Side-chain changes in a minibinder against FlgN

The target is the flagellar biosynthesis protein FlgN from Idiomarina: MSATATPVPELLQQLADSLDALAVSQQQELQAIVERQHARVAELAEQKAQQLAEVSELDAALREHPESNLLQDDEQLAAQVADIKQQLAAVKHQSAVNERVVQSTLNSIEQLKQTILSSARKDSLTYNAKGKIR

The starting design is a 68-residue minibinder: SQERLRRELARLQEKLAVVLAAYEASGGDDSNLEVGEMFYTLAAEFLRFFIELFDSPAEWLDEFTGDN

The site runs along the target's helices. His38, Ala39 and Ala42 lie toward one end, Leu52, Ser95 and Glu99 near the middle, and Asp59, Arg63 and Lys85 toward the other end. The binder covers it with two helices joined by a loop, and the second helix makes most of the contacts.

Every structure here, and every gain, loss or neutral effect, is computed rather than measured. Mutations are always in the binder, and each mutant is compared with the template, the best design up to that point.

We begin with F39V, in the second helix, where Phe39 rests against the target's His38, Ala39 and Ala42. Set against the template, the mutant is predicted to bind better, and it becomes the new template. Val39 keeps the contact with target His38 and adds Val41. A compact side chain probably fits this surface more easily than a ring does.

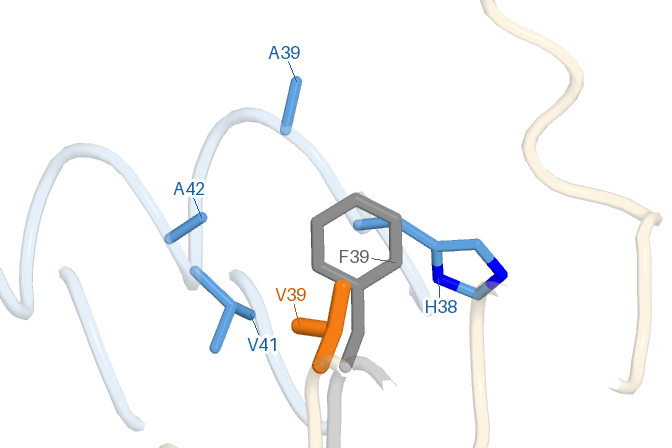
F39V beside target His38, Ala39, Val41 and Ala42, with the old side chain gray, the new one orange and target residues blue. In every panel, a dashed line is a polar contact in that particular model; the description keeps to bonds found in a majority of the models.

F50E replaces a second-helix ring that touches target Leu22, Lys48 and Leu52. With it installed, the design is expected to be a far weaker binder, so the template stays. No reliable pose emerges. In this template, the likely cost is losing nonpolar contact while forcing a charge into the interface.

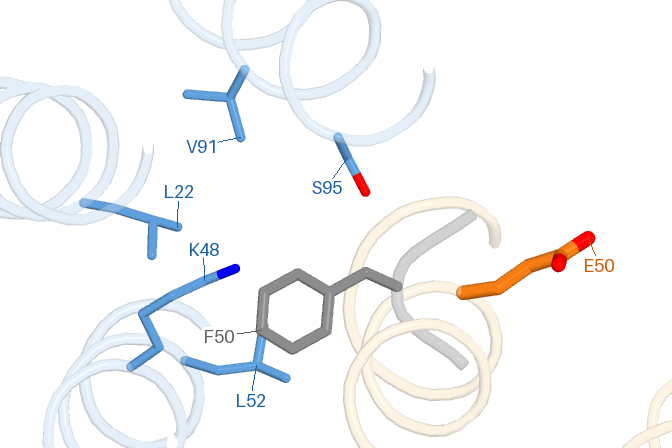
F50E among target Leu22, Lys48, Leu52, Val91 and Ser95.

L20R alters a first-helix leucine lying against target Ala42. The computed verdict is greatly reduced binding, and the mutation is dropped. The binder cannot be placed with confidence, but a long, charged arginine is plausibly a poor match for a close approach to alanine.

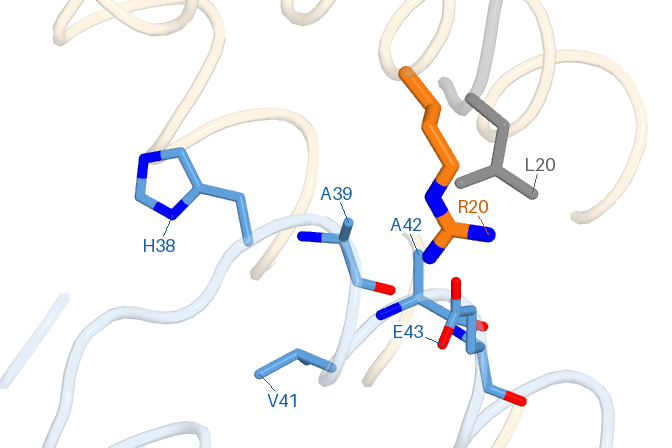
L20R, laid onto the template's pose, near target His38, Ala39, Ala42 and Glu43.

L9Y/W60L changes both helices. Leu9 touches target Ala49, Leu52 and Ala53, while Trp60 touches target Val55 and Asp59. Compared with the template, the pair shows inferior predicted binding and is set aside. Tyr9 retains only target Ala49, Leu60 just grazes target Asp59, and binder Gln2 loses its hydrogen bonds to target Ser56. Contact thins at both mutated positions, so either could be responsible.

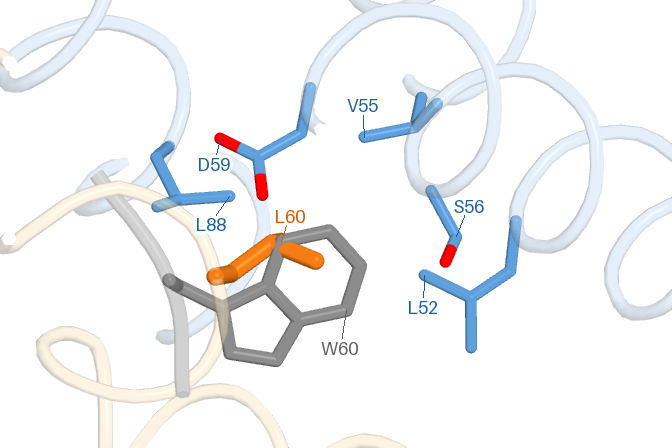
W60L with target Leu52, Val55, Ser56, Asp59 and Leu88.

D29I falls in the binder's loop, where Asp29 only brushes target His38. With isoleucine there, the design is modelled as a poorer binder, and Asp29 stays. Ile29 makes no lasting contact with the target, so the contacts explain little. The loop may simply prefer a polar residue.

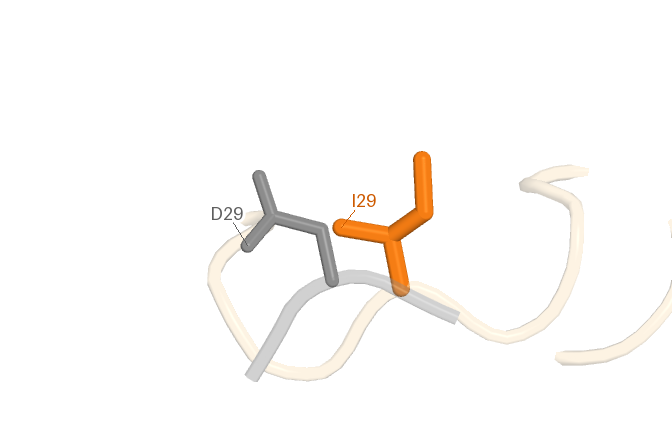
D29I, with no target residue close enough to be drawn.

Y23V shortens a first-helix residue that leans on target His38 and Ala39. The predicted verdict is greatly improved binding, and this mutant becomes the template. Val23 touches only target Ala39. Elsewhere, binder Arg48 gains a salt bridge to target Glu99, while binder Gln2 loses its hydrogen bonds to target Ser56. As at position 39, removing a ring beside target His38 may let the helices settle more comfortably.

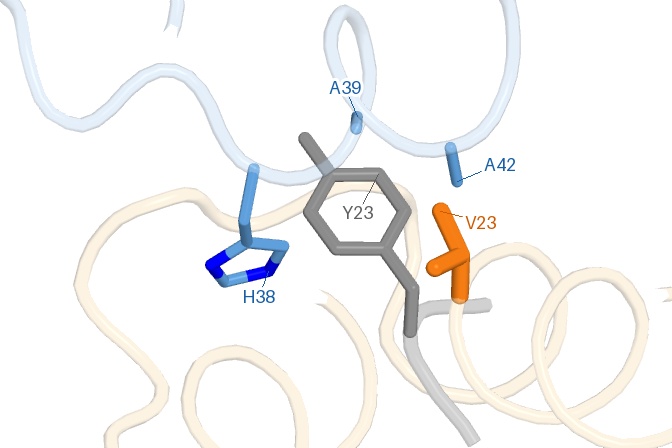
Y23V facing target His38, Ala39 and Ala42.

P57I/F64A lies late in the second helix. Pro57 has no persistent target contact, and Phe64 touches target Leu15 and Asp59. Set against the template, the pair is predicted to bind better, and both mutations are carried forward. Ile57 reaches target Asp59 and Leu88, binder Ala64 and Trp60 meet target Leu71, and binder Ser56 hydrogen-bonds to target Arg63. Removing a proline and a bulky ring seems to reseat this end, though neither change can be credited alone.

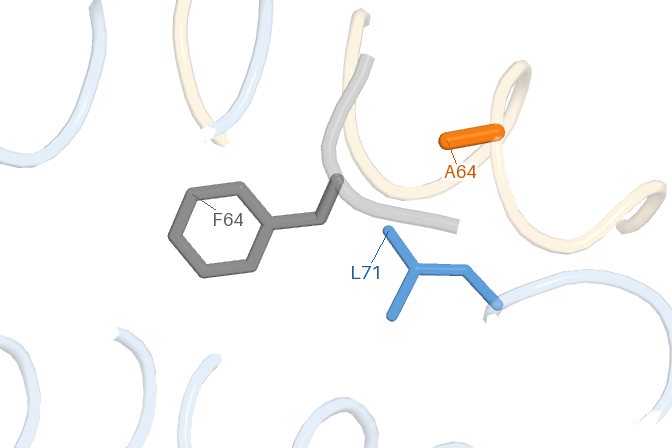
F64A beside target Leu71, with the old binder laid onto the new pose.

E37I removes a second-helix glutamate that forms a salt bridge with target Lys113 but sits near the like charge of Glu110. With it installed, the design is expected to be an equivalent binder, which leaves the template unchanged. Ile37 lies against target Leu106 and Ile109, apparently an even trade of mixed electrostatics for nonpolar contact.

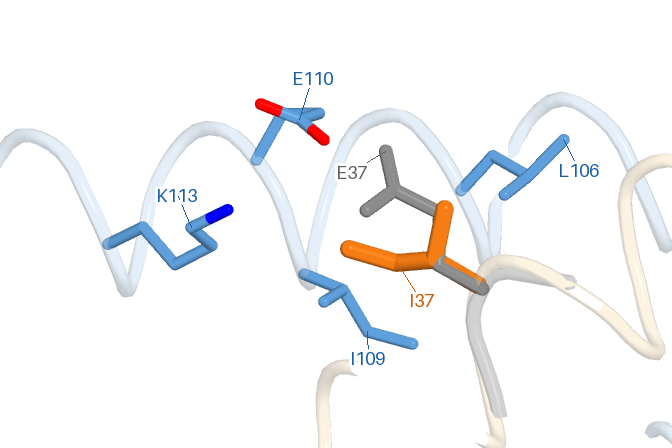
E37I with target Leu106, Ile109, Glu110 and Lys113.

D30E lengthens a loop aspartate that touches target Gln37 and hydrogen-bonds to the backbone of His38 and Ala39. The computed verdict is essentially unchanged binding, and Asp30 stays. Glu30 keeps the contact with target Gln37 but loses the hydrogen bonds, suggesting that they contribute little on balance.

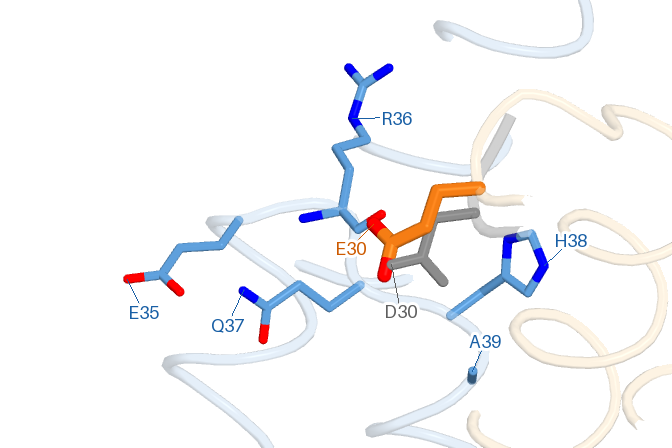
D30E near target Arg36, Gln37, His38 and Ala39.

I57V trims the isoleucine that meets target Asp59 and Leu88. Its predicted binding is indistinguishable from the template's, so Ile57 remains. Valine reaches the same partners, and the extra methyl group appears dispensable.

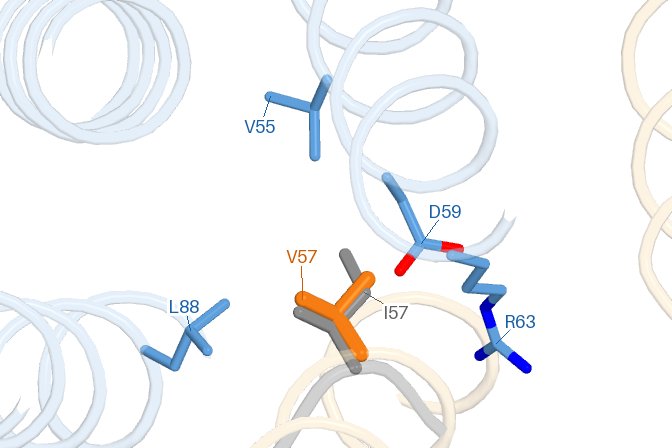
I57V among target Val55, Asp59, Arg63 and Leu88.

Q2R/E37Q changes Gln2, which now touches target Arg63, and Glu37, beside target Glu110 and Lys113. With both installed, the design is modelled as an equivalent binder, and neither is kept. Gln37 of the binder hydrogen-bonds to both of those charged neighbors, while Arg2 brings a positive charge close to target Arg63. The effects may cancel, or both may be small.

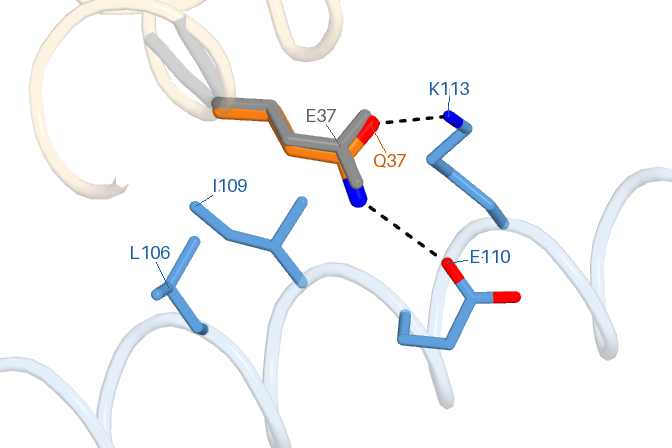
E37Q with target Leu106, Ile109, Glu110 and Lys113.

L9A/F50E alters two residues that share target Leu52, with Leu9 also touching target Ala53 and Phe50 target Lys48. The predicted verdict is improved binding, and the pair enters the template. Ala9 has no stable target contact. Glu50 forms a salt bridge with target Lys48, hydrogen-bonds to Gln26 and Ser95, and still lies against Leu52.

Recall that F50E alone fared very badly in an earlier template. A charge within an interface needs polar partners to replace the water it sheds, and here it finds them. The smaller residue at position 9 may permit that fit, but positions 23, 57 and 64 have also changed in the meantime, so the cause is not isolated.

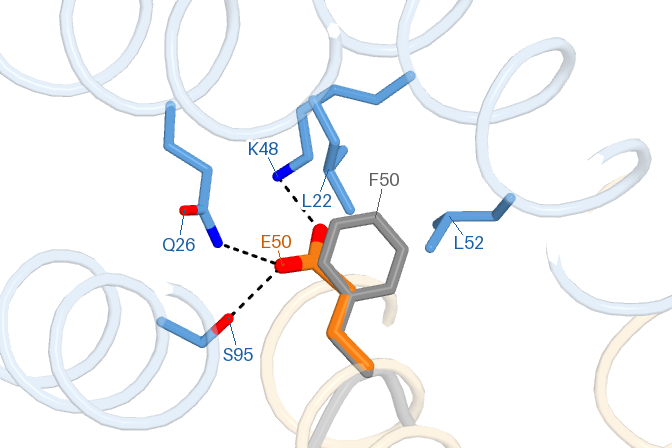
F50E among target Leu22, Gln26, Lys48, Leu52 and Ser95.

L20M/A58T changes Leu20, against target Ala42 and Glu46, and the second helix's Ala58, which skims target Leu88. Set against the template, the mutant is predicted to bind about equally and is not adopted. Met20 keeps target Ala42, and Thr58 remains marginal. Methionine is probably tolerated where arginine is not because it is still nonpolar.

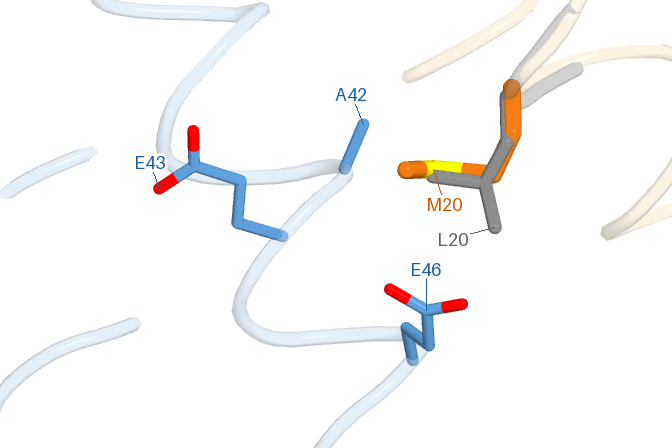
L20M facing target Ala42, Glu43 and Glu46.

F54W enlarges a second-helix ring nestled among target Leu22, Leu52, Leu88, Val91 and Lys92. With tryptophan installed, the design is expected to bind about as well, and Phe54 stays. Trp54 keeps those partners, adds target Leu19 and hydrogen-bonds to Ser95. The pocket seems to have room for it, but the added contacts bring no evident benefit.

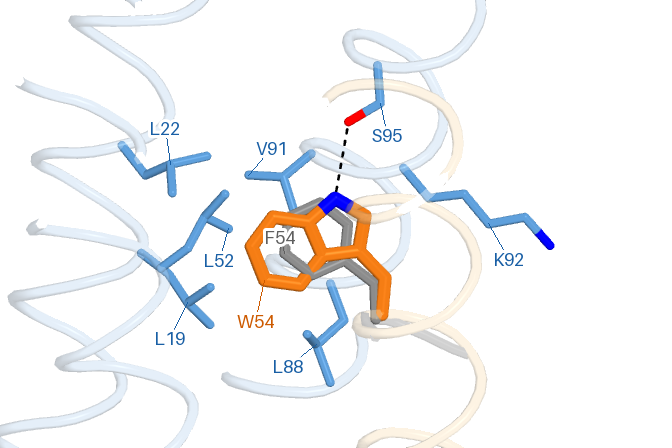
F54W among target Leu19, Leu22, Leu52, Leu88, Val91, Lys92 and Ser95.

D29T returns to the loop, where the backbone of Asp29 now hydrogen-bonds to target His38. The computed verdict is unchanged binding, and the template stands. Thr29 makes the same bond, which needs no particular side chain. Its hydroxyl may suit the loop better than isoleucine does, although the two mutants come from different templates.

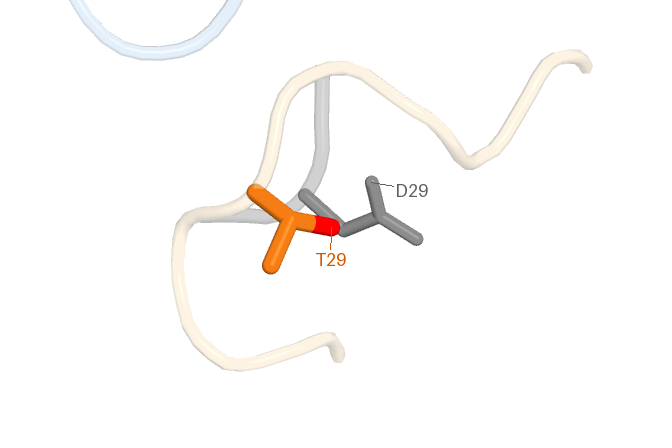
D29T, with no target residue near enough to be shown.

F54L puts a smaller, branched side chain in place of the ring in the pocket around target Leu88. Compared with the template, its predicted binding is about the same, and it is not kept. Leu54 loses target Leu22 and Leu52 but holds Leu88, Val91 and Lys92, which may be the part of the pocket that matters.

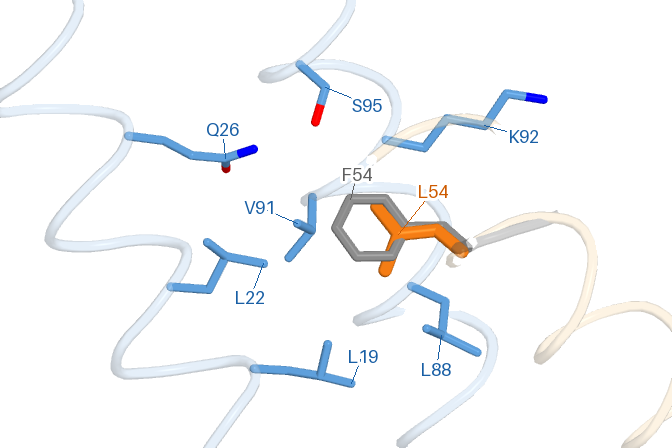
F54L with target Leu22, Leu88, Val91 and Lys92.

Q2P/L47F changes Gln2, against target Arg63, and the second helix's Leu47, against target Glu29, Ser95, Asn98 and Glu99. With both installed, the design is modelled as an equivalent binder, so the template holds. Pro2 hardly reaches target Arg63, while Phe47 adds target Ile33 and Val102. Binder Glu50 now lies near the like charge of target Glu29, which might offset the wider contact.

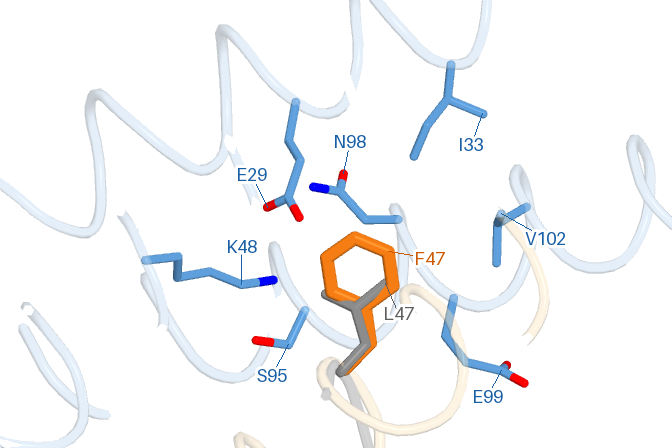
L47F with target Glu29, Ile33, Ser95, Asn98, Glu99 and Val102.

F54M swaps the ring between target Leu22, Leu52 and Leu88 for a flexible chain. The predicted verdict is unchanged binding, and Phe54 is retained. Met54 touches target Leu19, Leu88, Val91 and Lys92. Every residue tried here keeps the last three, which probably explains their similar outcomes.

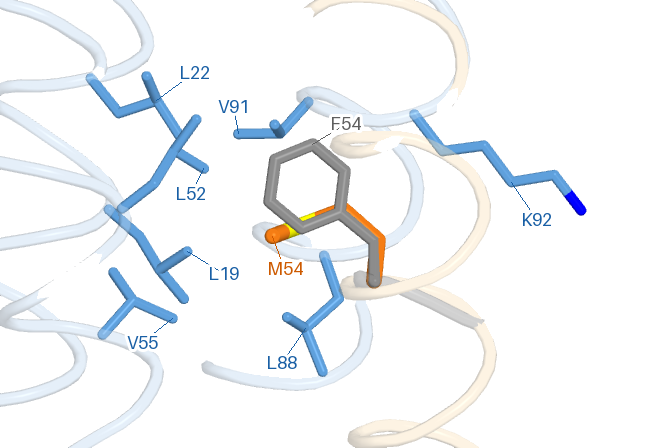
F54M among target Leu19, Leu22, Leu52, Leu88, Val91 and Lys92.

The best design overall carries L9A/Y23V/F39V/F50E/P57I/F64A and is predicted to bind far better than the start, with a confidently modelled interface: SQERLRREAARLQEKLAVVLAAVEASGGDDSNLEVGEMVYTLAAEFLRFEIELFDSIAEWLDEATGDN

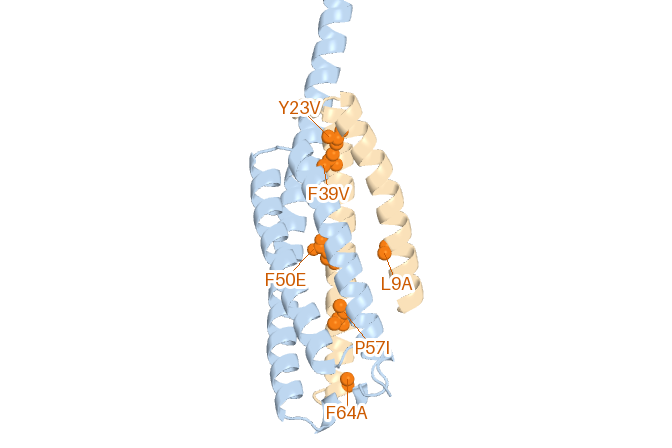
The whole final complex, with the target pale blue, the binder pale orange and the side chains that differ from the start as orange spheres.

The predictions favor a binder whose second helix supplies a long, largely nonpolar face, built from Tyr40, Phe46, Leu47, Phe49, Ile51, Phe54 and Trp60, although most of these are not tested singly. Salt bridges flank it, from binder Arg48, Asp55 and Asp62 to target Glu99, Lys92 and Lys85 respectively. Opposite target His38 to Ala42, compact valines are favored at binder positions 23 and 39, with leucine or methionine at 20. Position 54 accepts a range of sizable hydrophobic side chains, and position 37 can be charged, polar or nonpolar.

Two preferences come as combinations: isoleucine or valine at 57 with alanine at 64, and glutamate at 50 with alanine at 9, in a pose that lets the glutamate reach target Gln26, Lys48 and Ser95. The predictions argue against aromatic bulk at 23 and 39, arginine at 20, isoleucine at loop position 29, and tyrosine at 9 paired with leucine at 60. They also warn against carrying Glu50 into another design without checking that its polar partners remain within reach.